User: The target is a BFN domain-containing protein from unclassified Candidatus Peregrinibacteria.

Target sequence: MAKKFIKISILALAEEQKVRDPAIILIDKKANRILPISIGETEAKAIAEVMQKIKFDRPTPHRLMDNIIKKFGGKIEKVIINKIETNTFYSIIFVKVRGSEKPIQIDARPSDAITLALQAKATVFVDSKIMDALAQDNPFQIGAKIKFTKKEINYMAALLKIAREKEEGTDI

Starting minibinder: DEDDEDEDDEDEEEFIELVMQLIKIVEKSPSTIQAAILLAALFFLIFRYLKNHAKEFLKILARIIDKKGLKIYFSDDVFN

Structure prediction before any mutation:
Amino acid sequence: MAKKFIKISILALAEEQKVRDPAIILIDKKANRILPISIGETEAKAIAEVMQKIKFDRPTPHRLMDNIIKKFGGKIEKVIINKIETNTFYSIIFVKVRGSEKPIQIDARPSDAITLALQAKATVFVDSKIMDALAQDNPFQIGAKIKFTKKEINYMAALLKIAREKEEGTDI
Amino acid sequence: DEDDEDEDDEDEEEFIELVMQLIKIVEKSPSTIQAAILLAALFFLIFRYLKNHAKEFLKILARIIDKKGLKIYFSDDVFN
């Protein structure tokens, strides 16, 4: 029974403005699968600030956490989103410490682990069981050959032509 | 290599067709979070495969994002 971890990338952070229900959207680029994870508003703000590369005069909490790790001779090696229980995702931050053969494992909310990974440019993984159970297939495989009917091609060409001609031309 | 231009045109047309189909799906999506997921996928496809058309597609995406009442931040991370 081998554990398998899937390398993921952060695709986007999205929030419906009326409902304030943010989600971080993760993608497995190889399998073209998307995993949304609901997070809190404060957690979303922290992720957005890192994604936008916003600089602050004083260290943010996540910058401070990274500074503390570094001062103790550590470096964030990777993050794994390793389980879900009762609609709650769990993650582990792996910290490689100078002079130690095994990384230190730190329990963390996925939002905090992802924020720290983004700052440190560390890889984020998701347990394959979570991806298999909860990921959504992208409608089309990226980088694969794609076949469309002639009708679909003509429709898409027409929509693109309309979009090119009009600033506000998309009918929704 | 002269054939590279012809291959690029065929691949680009296929990816344009993919993106336009996804746009239609997003426009008809009843769920706002599902629309956000699809918009994020569209952003990835546009910048990876359709750079020459990015301005036109980004206008379409911006209109949909505004109409759906979404706030969305796209990541550079997917391009690495």

Advisor: All structures and binding changes here are computed by a prediction model, not measured.

User: In the binder, K24 in helix 1 rests against target Y155. In helix 2, A41 grazes target L11, I34 and N138, and L45 contacts I142. What is K24R/A41G/L45T predicted to do to affinity?

Advisor: It raises predicted affinity greatly, and this becomes the working design. The binder shifts position. R24 contacts target F148, forms a salt bridge with E152 and hydrogen-bonds to the K147 backbone. The G41 backbone and T45 both hydrogen-bond to target N138, and T45 also bonds to the F140 backbone. Smaller side chains may let helix 2 approach this loop, but no single mutation can take the credit.

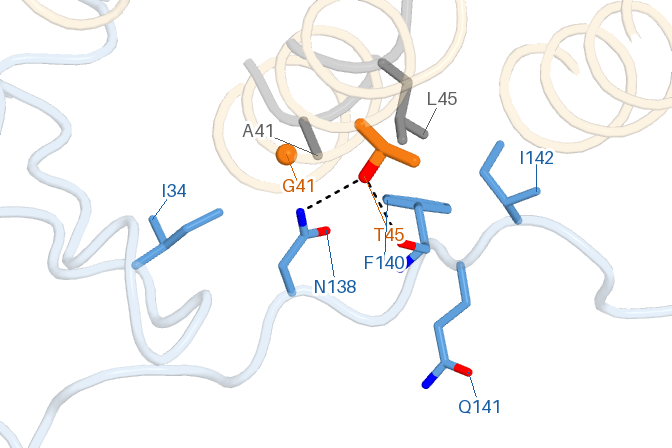
L45T and A41G near target N138, F140 and I142, with the old binder overlaid on the new pose, old side chains gray, new ones orange and target residues blue. Each close-up shows one of several predicted models, with close polar atoms joined by dashes; the discussion ignores those that don't recur across predictions.

User: Binder F44 lies against target L11, I27 and K29. In helix 3, E56 pairs with target R164 and K59 brushes A163. Is the F44M/E56L/K59Q variant expected to hold on more tightly?

Advisor: Seemingly not; its modelled grip loosens sharply, so the working design stays. M44 keeps the same neighbors, Q59 meets target E167, and L56 touches L160 and R164 but cannot form a salt bridge. Losing that charge pair or the aromatic ring at 44 could be responsible.

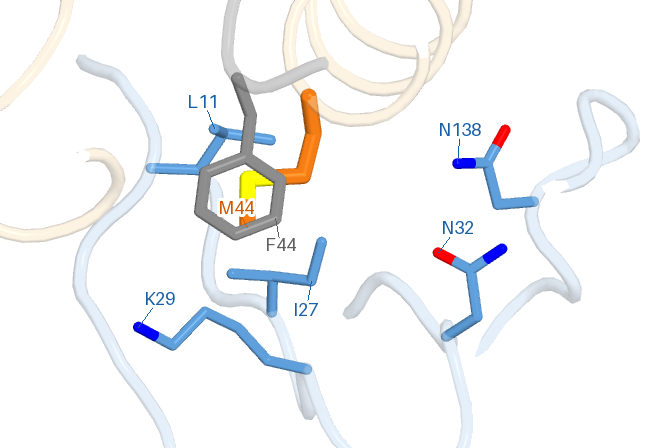
F44M beside target L11, I27 and K29.

User: Binder I33 in helix 2 skims target A14, E16 and D21, while loop residue D76 forms a salt bridge with K53. Say whether I33L/D76W hurts or helps predicted binding.

Advisor: It helps in the prediction, and both mutations carry forward. L33 only grazes target A23, and W76 has no lasting target contact. Elsewhere, binder L18, I37 and F43 gain contacts with target F140, Q136 and L11, respectively. The benefit may be indirect, since the new side chains' own contacts don't explain it.

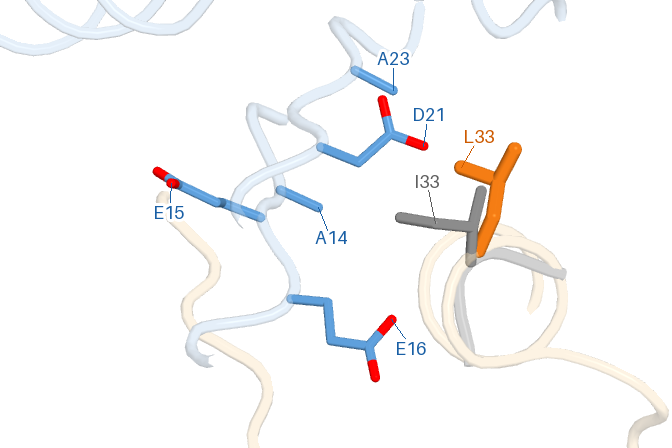
I33L near target A14, E16, D21 and A23.

User: Binder R63 in helix 3 leans on target I162. What does R63E do to computed affinity?

Advisor: It lowers computed affinity and is dropped. E63 sits near target E167, where like charges probably repel. Binder E12 also loses the salt bridge to target R164 that it acquired in the first variant.

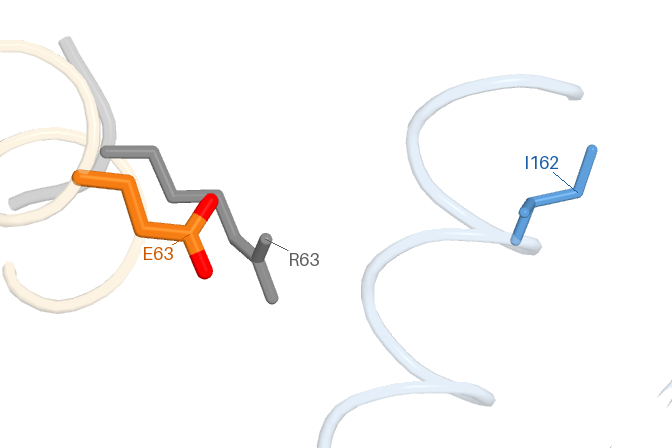
R63E beside target I162.

User: Binder L18 in helix 1 contacts target F140, and loop residue R48 just reaches K29. Does the L18T/R48E variant hold on more tightly in the model?

Advisor: Seemingly not; its predicted grip is much looser, and it is set aside. Neither new residue keeps a steady target contact. The pose moves, and binder Q21 loses target F140. Threonine may be too small and polar beside that ring, though the charge reversal at 48 could also contribute.

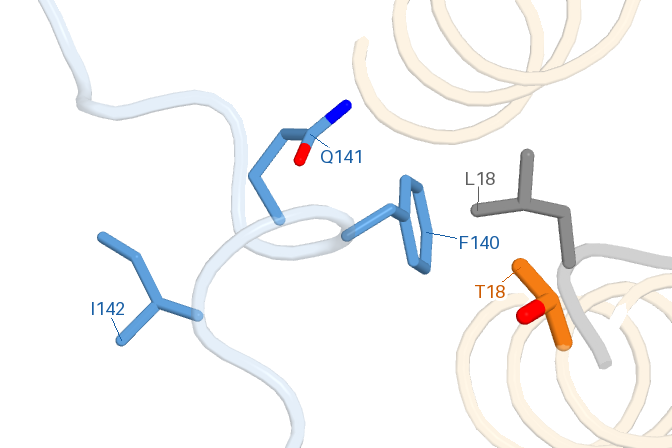
L18T near target F140, Q141 and I142.

User: Binder Q34 in helix 2 hydrogen-bonds to target Q136. Say whether Q34L is expected to hurt or help binding.

Advisor: It hurts predicted binding, so Q34 stays. L34 finds no stable partner, and binder I37 also loses target Q136. The likely reason is that leucine cannot replace the amide's hydrogen bond.

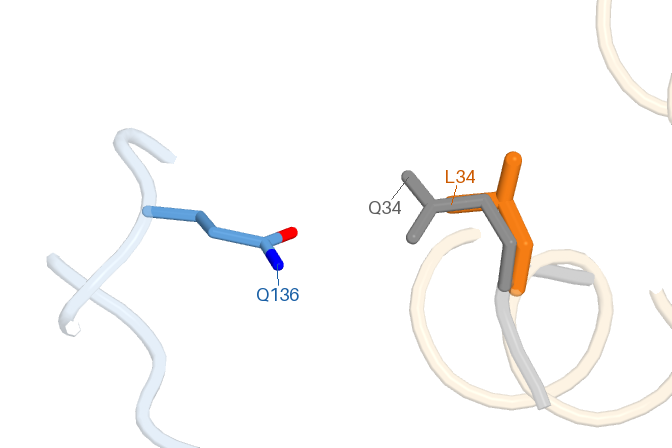
Q34L beside target Q136.

User: Binder I16 in helix 1 touches target M156. R24 contacts target F148 and bonds to E152 and the K147 backbone, while K59 now bonds to the A163 backbone. What does the model expect I16M/R24M/K59R to do to affinity?

Advisor: Expected affinity falls, and the working design is unchanged. M24 lies against target F148 and M156 but gives up arginine's polar bonds. M16 and R59 make no persistent target contact. All three positions lose something, so the cost cannot be pinned on one.

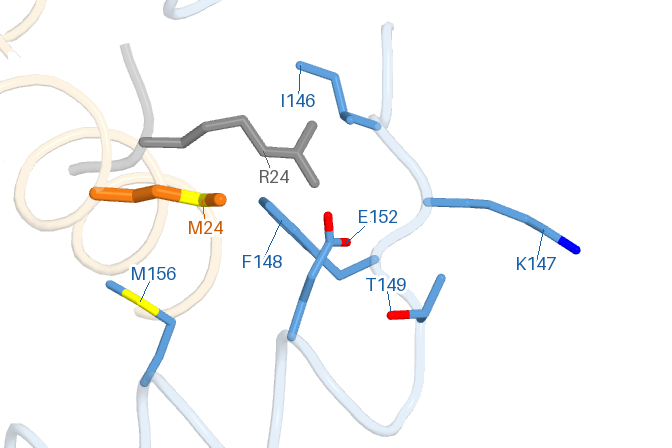
R24M among target K147, F148, E152 and M156.

User: Back at binder R63, against target I162, is the R63K variant predicted to hold on more tightly?

Advisor: Seemingly not; its computed grip loosens, and R63 stays. K63 has no steady target contact. Since lysine and glutamate both fall short, charge is probably only part of the explanation. Arginine's longer reach and flat end may suit I162.

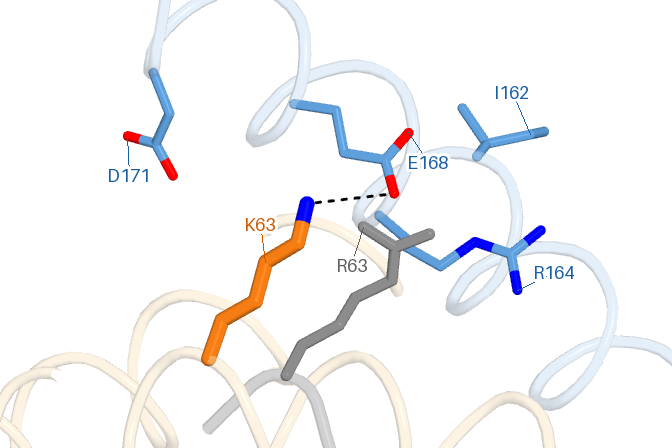
R63K near target I162, R164 and E168.

User: Binder E12 in helix 1 forms a salt bridge with target R164. Say whether E12Q hurts or helps modelled binding.

Advisor: It hurts modelled binding badly and is not kept. The binder moves, leaving Q12 against target E152 and Y155, while binder I16 loses M156. Glutamine is about the size of glutamate but neutral, which suggests that the charge pair holds helix 1 in position.

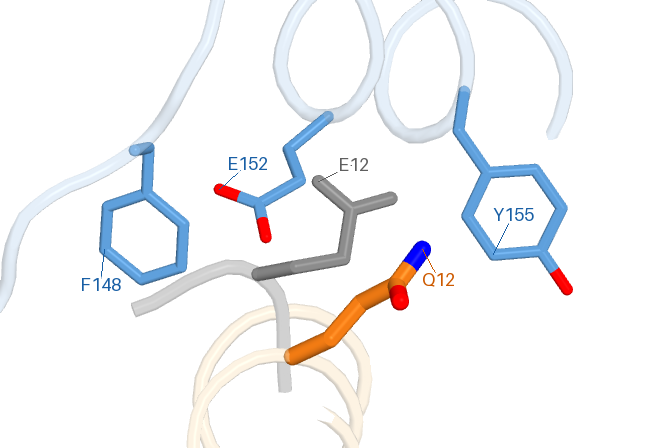
E12Q near target F148, E152 and Y155, with the old binder overlaid on the new pose.

User: Binder F43 in helix 2 contacts target L11, K59 bonds to the A163 backbone, and F74 in the binder's strand rests on A12. What is the predicted effect of F43M/K59E/F74M on affinity?

Advisor: Predicted affinity drops steeply, so none carries forward. M43 loses target L11, although M74 touches both L11 and A12. E59 still meets target A163 but cannot donate lysine's hydrogen bond, and it brings negative charge toward E167. That change or the loss of two aromatic rings could explain the drop.

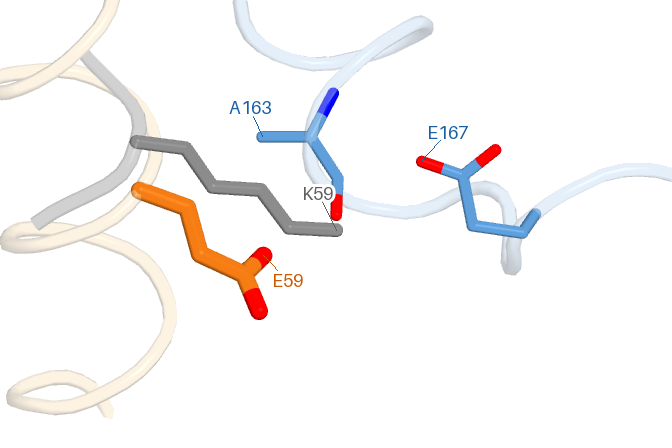
K59E near target A163 and E167.

User: Binder L42 in helix 2 sits against target F140. Should the L42Y variant hold on more tightly, according to the model?

Advisor: Seemingly yes; its predicted grip tightens, making it the working design. Y42 still contacts target F140, perhaps offering a broader surface to that ring. In helix 1, binder E13 and I16 gain target I153, and I16 gains A157. Binder L18 loses F140 and R24 loses its E152 salt bridge, so neither contact appears indispensable.

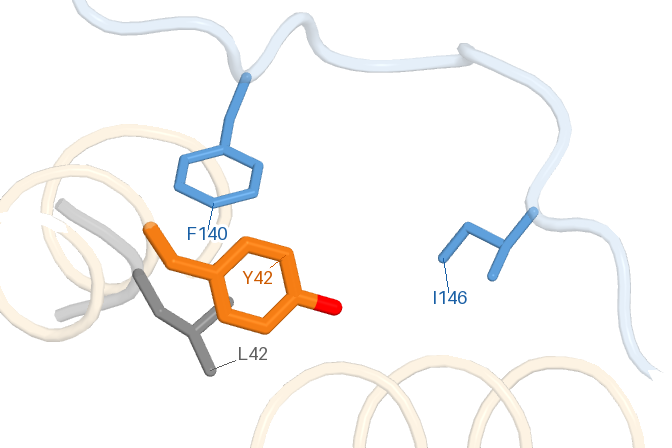
L42Y beside target F140 and I146.

User: In helix 1, binder E13 pairs with target K150 and touches I153, while M20 nestles among F148, E152, I153 and M156. A40 in helix 2 contacts target L11. Say whether E13F/M20Q/A40R hurts or helps computed binding.

Advisor: It hurts computed binding severely and is discarded. The model cannot place the binder reliably, so there are no new contacts to interpret. Removing a salt bridge, making a hydrophobic contact polar and crowding target L11 are all plausible causes.

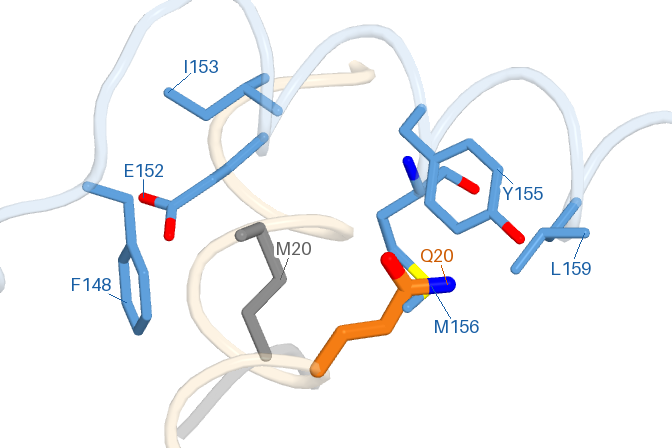
M20Q near target F148, I153 and M156, with the variant overlaid on the working design's pose.

User: Binder E14 in helix 1 currently has no regular target partner. What is E14N expected to do to affinity?

Advisor: Nothing meaningful; predicted affinity holds steady, and the working design keeps E14. N14 only brushes target K145, so this position probably contributes little.

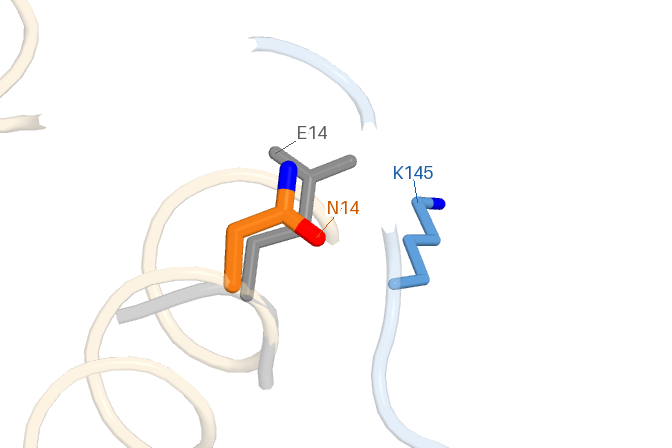
E14N near target K145.

User: Binder E56 pairs with target R164. Loop residue S75 contacts target I10 and L11, hydrogen-bonding to both backbones. Is the E56K/S75V variant modelled as holding on more tightly?

Advisor: Seemingly not; its expected grip weakens greatly, and it is dropped. K56 makes no steady target contact. V75 keeps the backbone bond to target L11 and adds M51, but lacks the hydroxyl that bonded to I10. Both variants that replace E56 fare poorly, suggesting its salt bridge matters, though neither changes it alone.

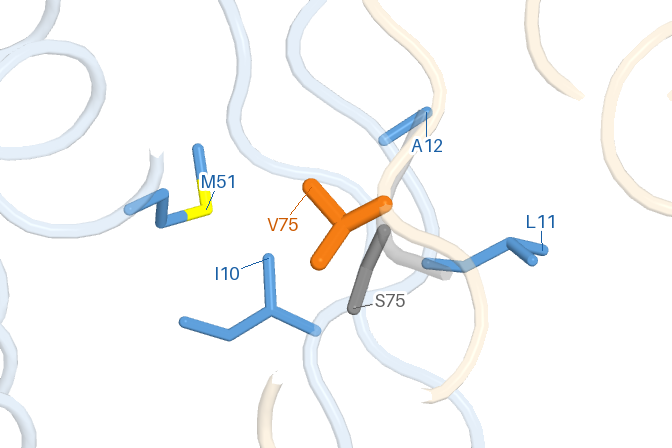
S75V among target I10, L11, A12 and M51.

User: Binder I16 now rests on target I153, M156 and A157. Say whether I16Q hurts or helps in the binding prediction.

Advisor: It hurts predicted binding greatly, so I16 stays. Q16 has no lasting target contact, the pose shifts, and binder E12 loses target R164. A polar amide probably suits this greasy patch poorly. Methionine also lost contact here, so isoleucine's branched shape may matter too.

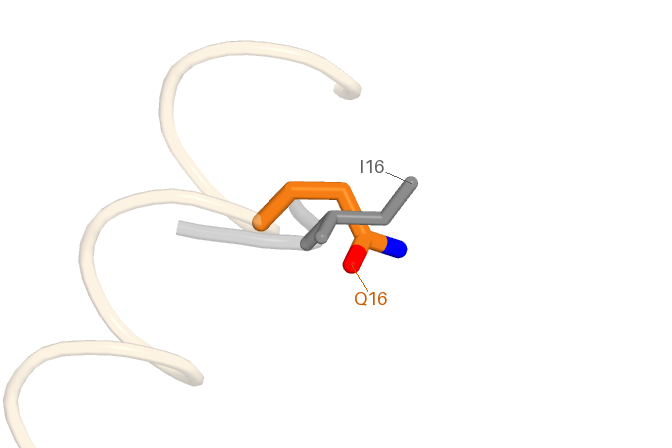
I16Q, with the old binder overlaid on the new pose and no target residue close enough to draw.

User: Which design comes out best, and what does this target want?

Advisor: The best carries K24R/I33L/A41G/L42Y/L45T/D76W. It is predicted to bind far better than the start, with a confidently modelled interface.

Its sequence: DEDDEDEDDEDEEEFIELVMQLIRIVEKSPSTLQAAILLAGYFFTIFRYLKNHAKEFLKILARIIDKKGLKIYFSWDVFN

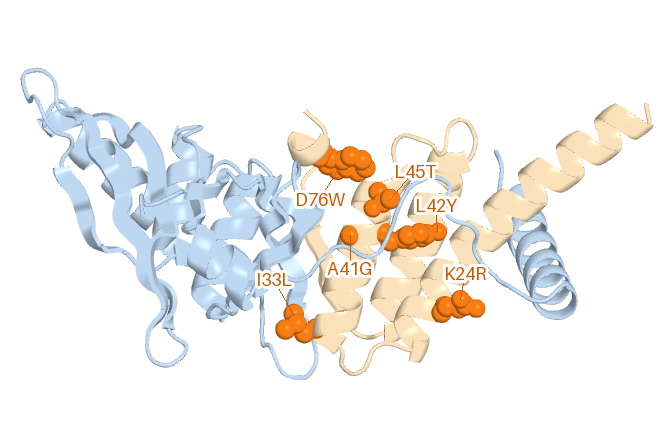
The final complex, with the target pale blue, the binder pale orange and side chains that differ from the start as orange spheres.

The predictions favor hydrophobic binder residues I16 and M20 against the target helix bearing I153 and M156, with R24 on F148. Charges complete this face: binder E12 and E56 pair with target R164, E13 with K150, and K59 with E167.

In helix 2, they favor small G41 and T45 bonding to target N138, aromatic Y42 on F140, and I37, A40 and F44 on the sheet around L11, I25 and I27. Binder K71, Y73 and S75 pair through their backbones with target E15, L13 and L11, and the S75 hydroxyl bonds to I10.

Single mutations give the clearest support for binder E12, I16, Q34, Y42 and R63, although Q34 and R63 show no steady contact in the final model. The other preferences rest on combined mutations or contacts alone. The predictions argue against removing negative charge near target R164, adding it near E167, or putting polar side chains on the hydrophobic patch around I153.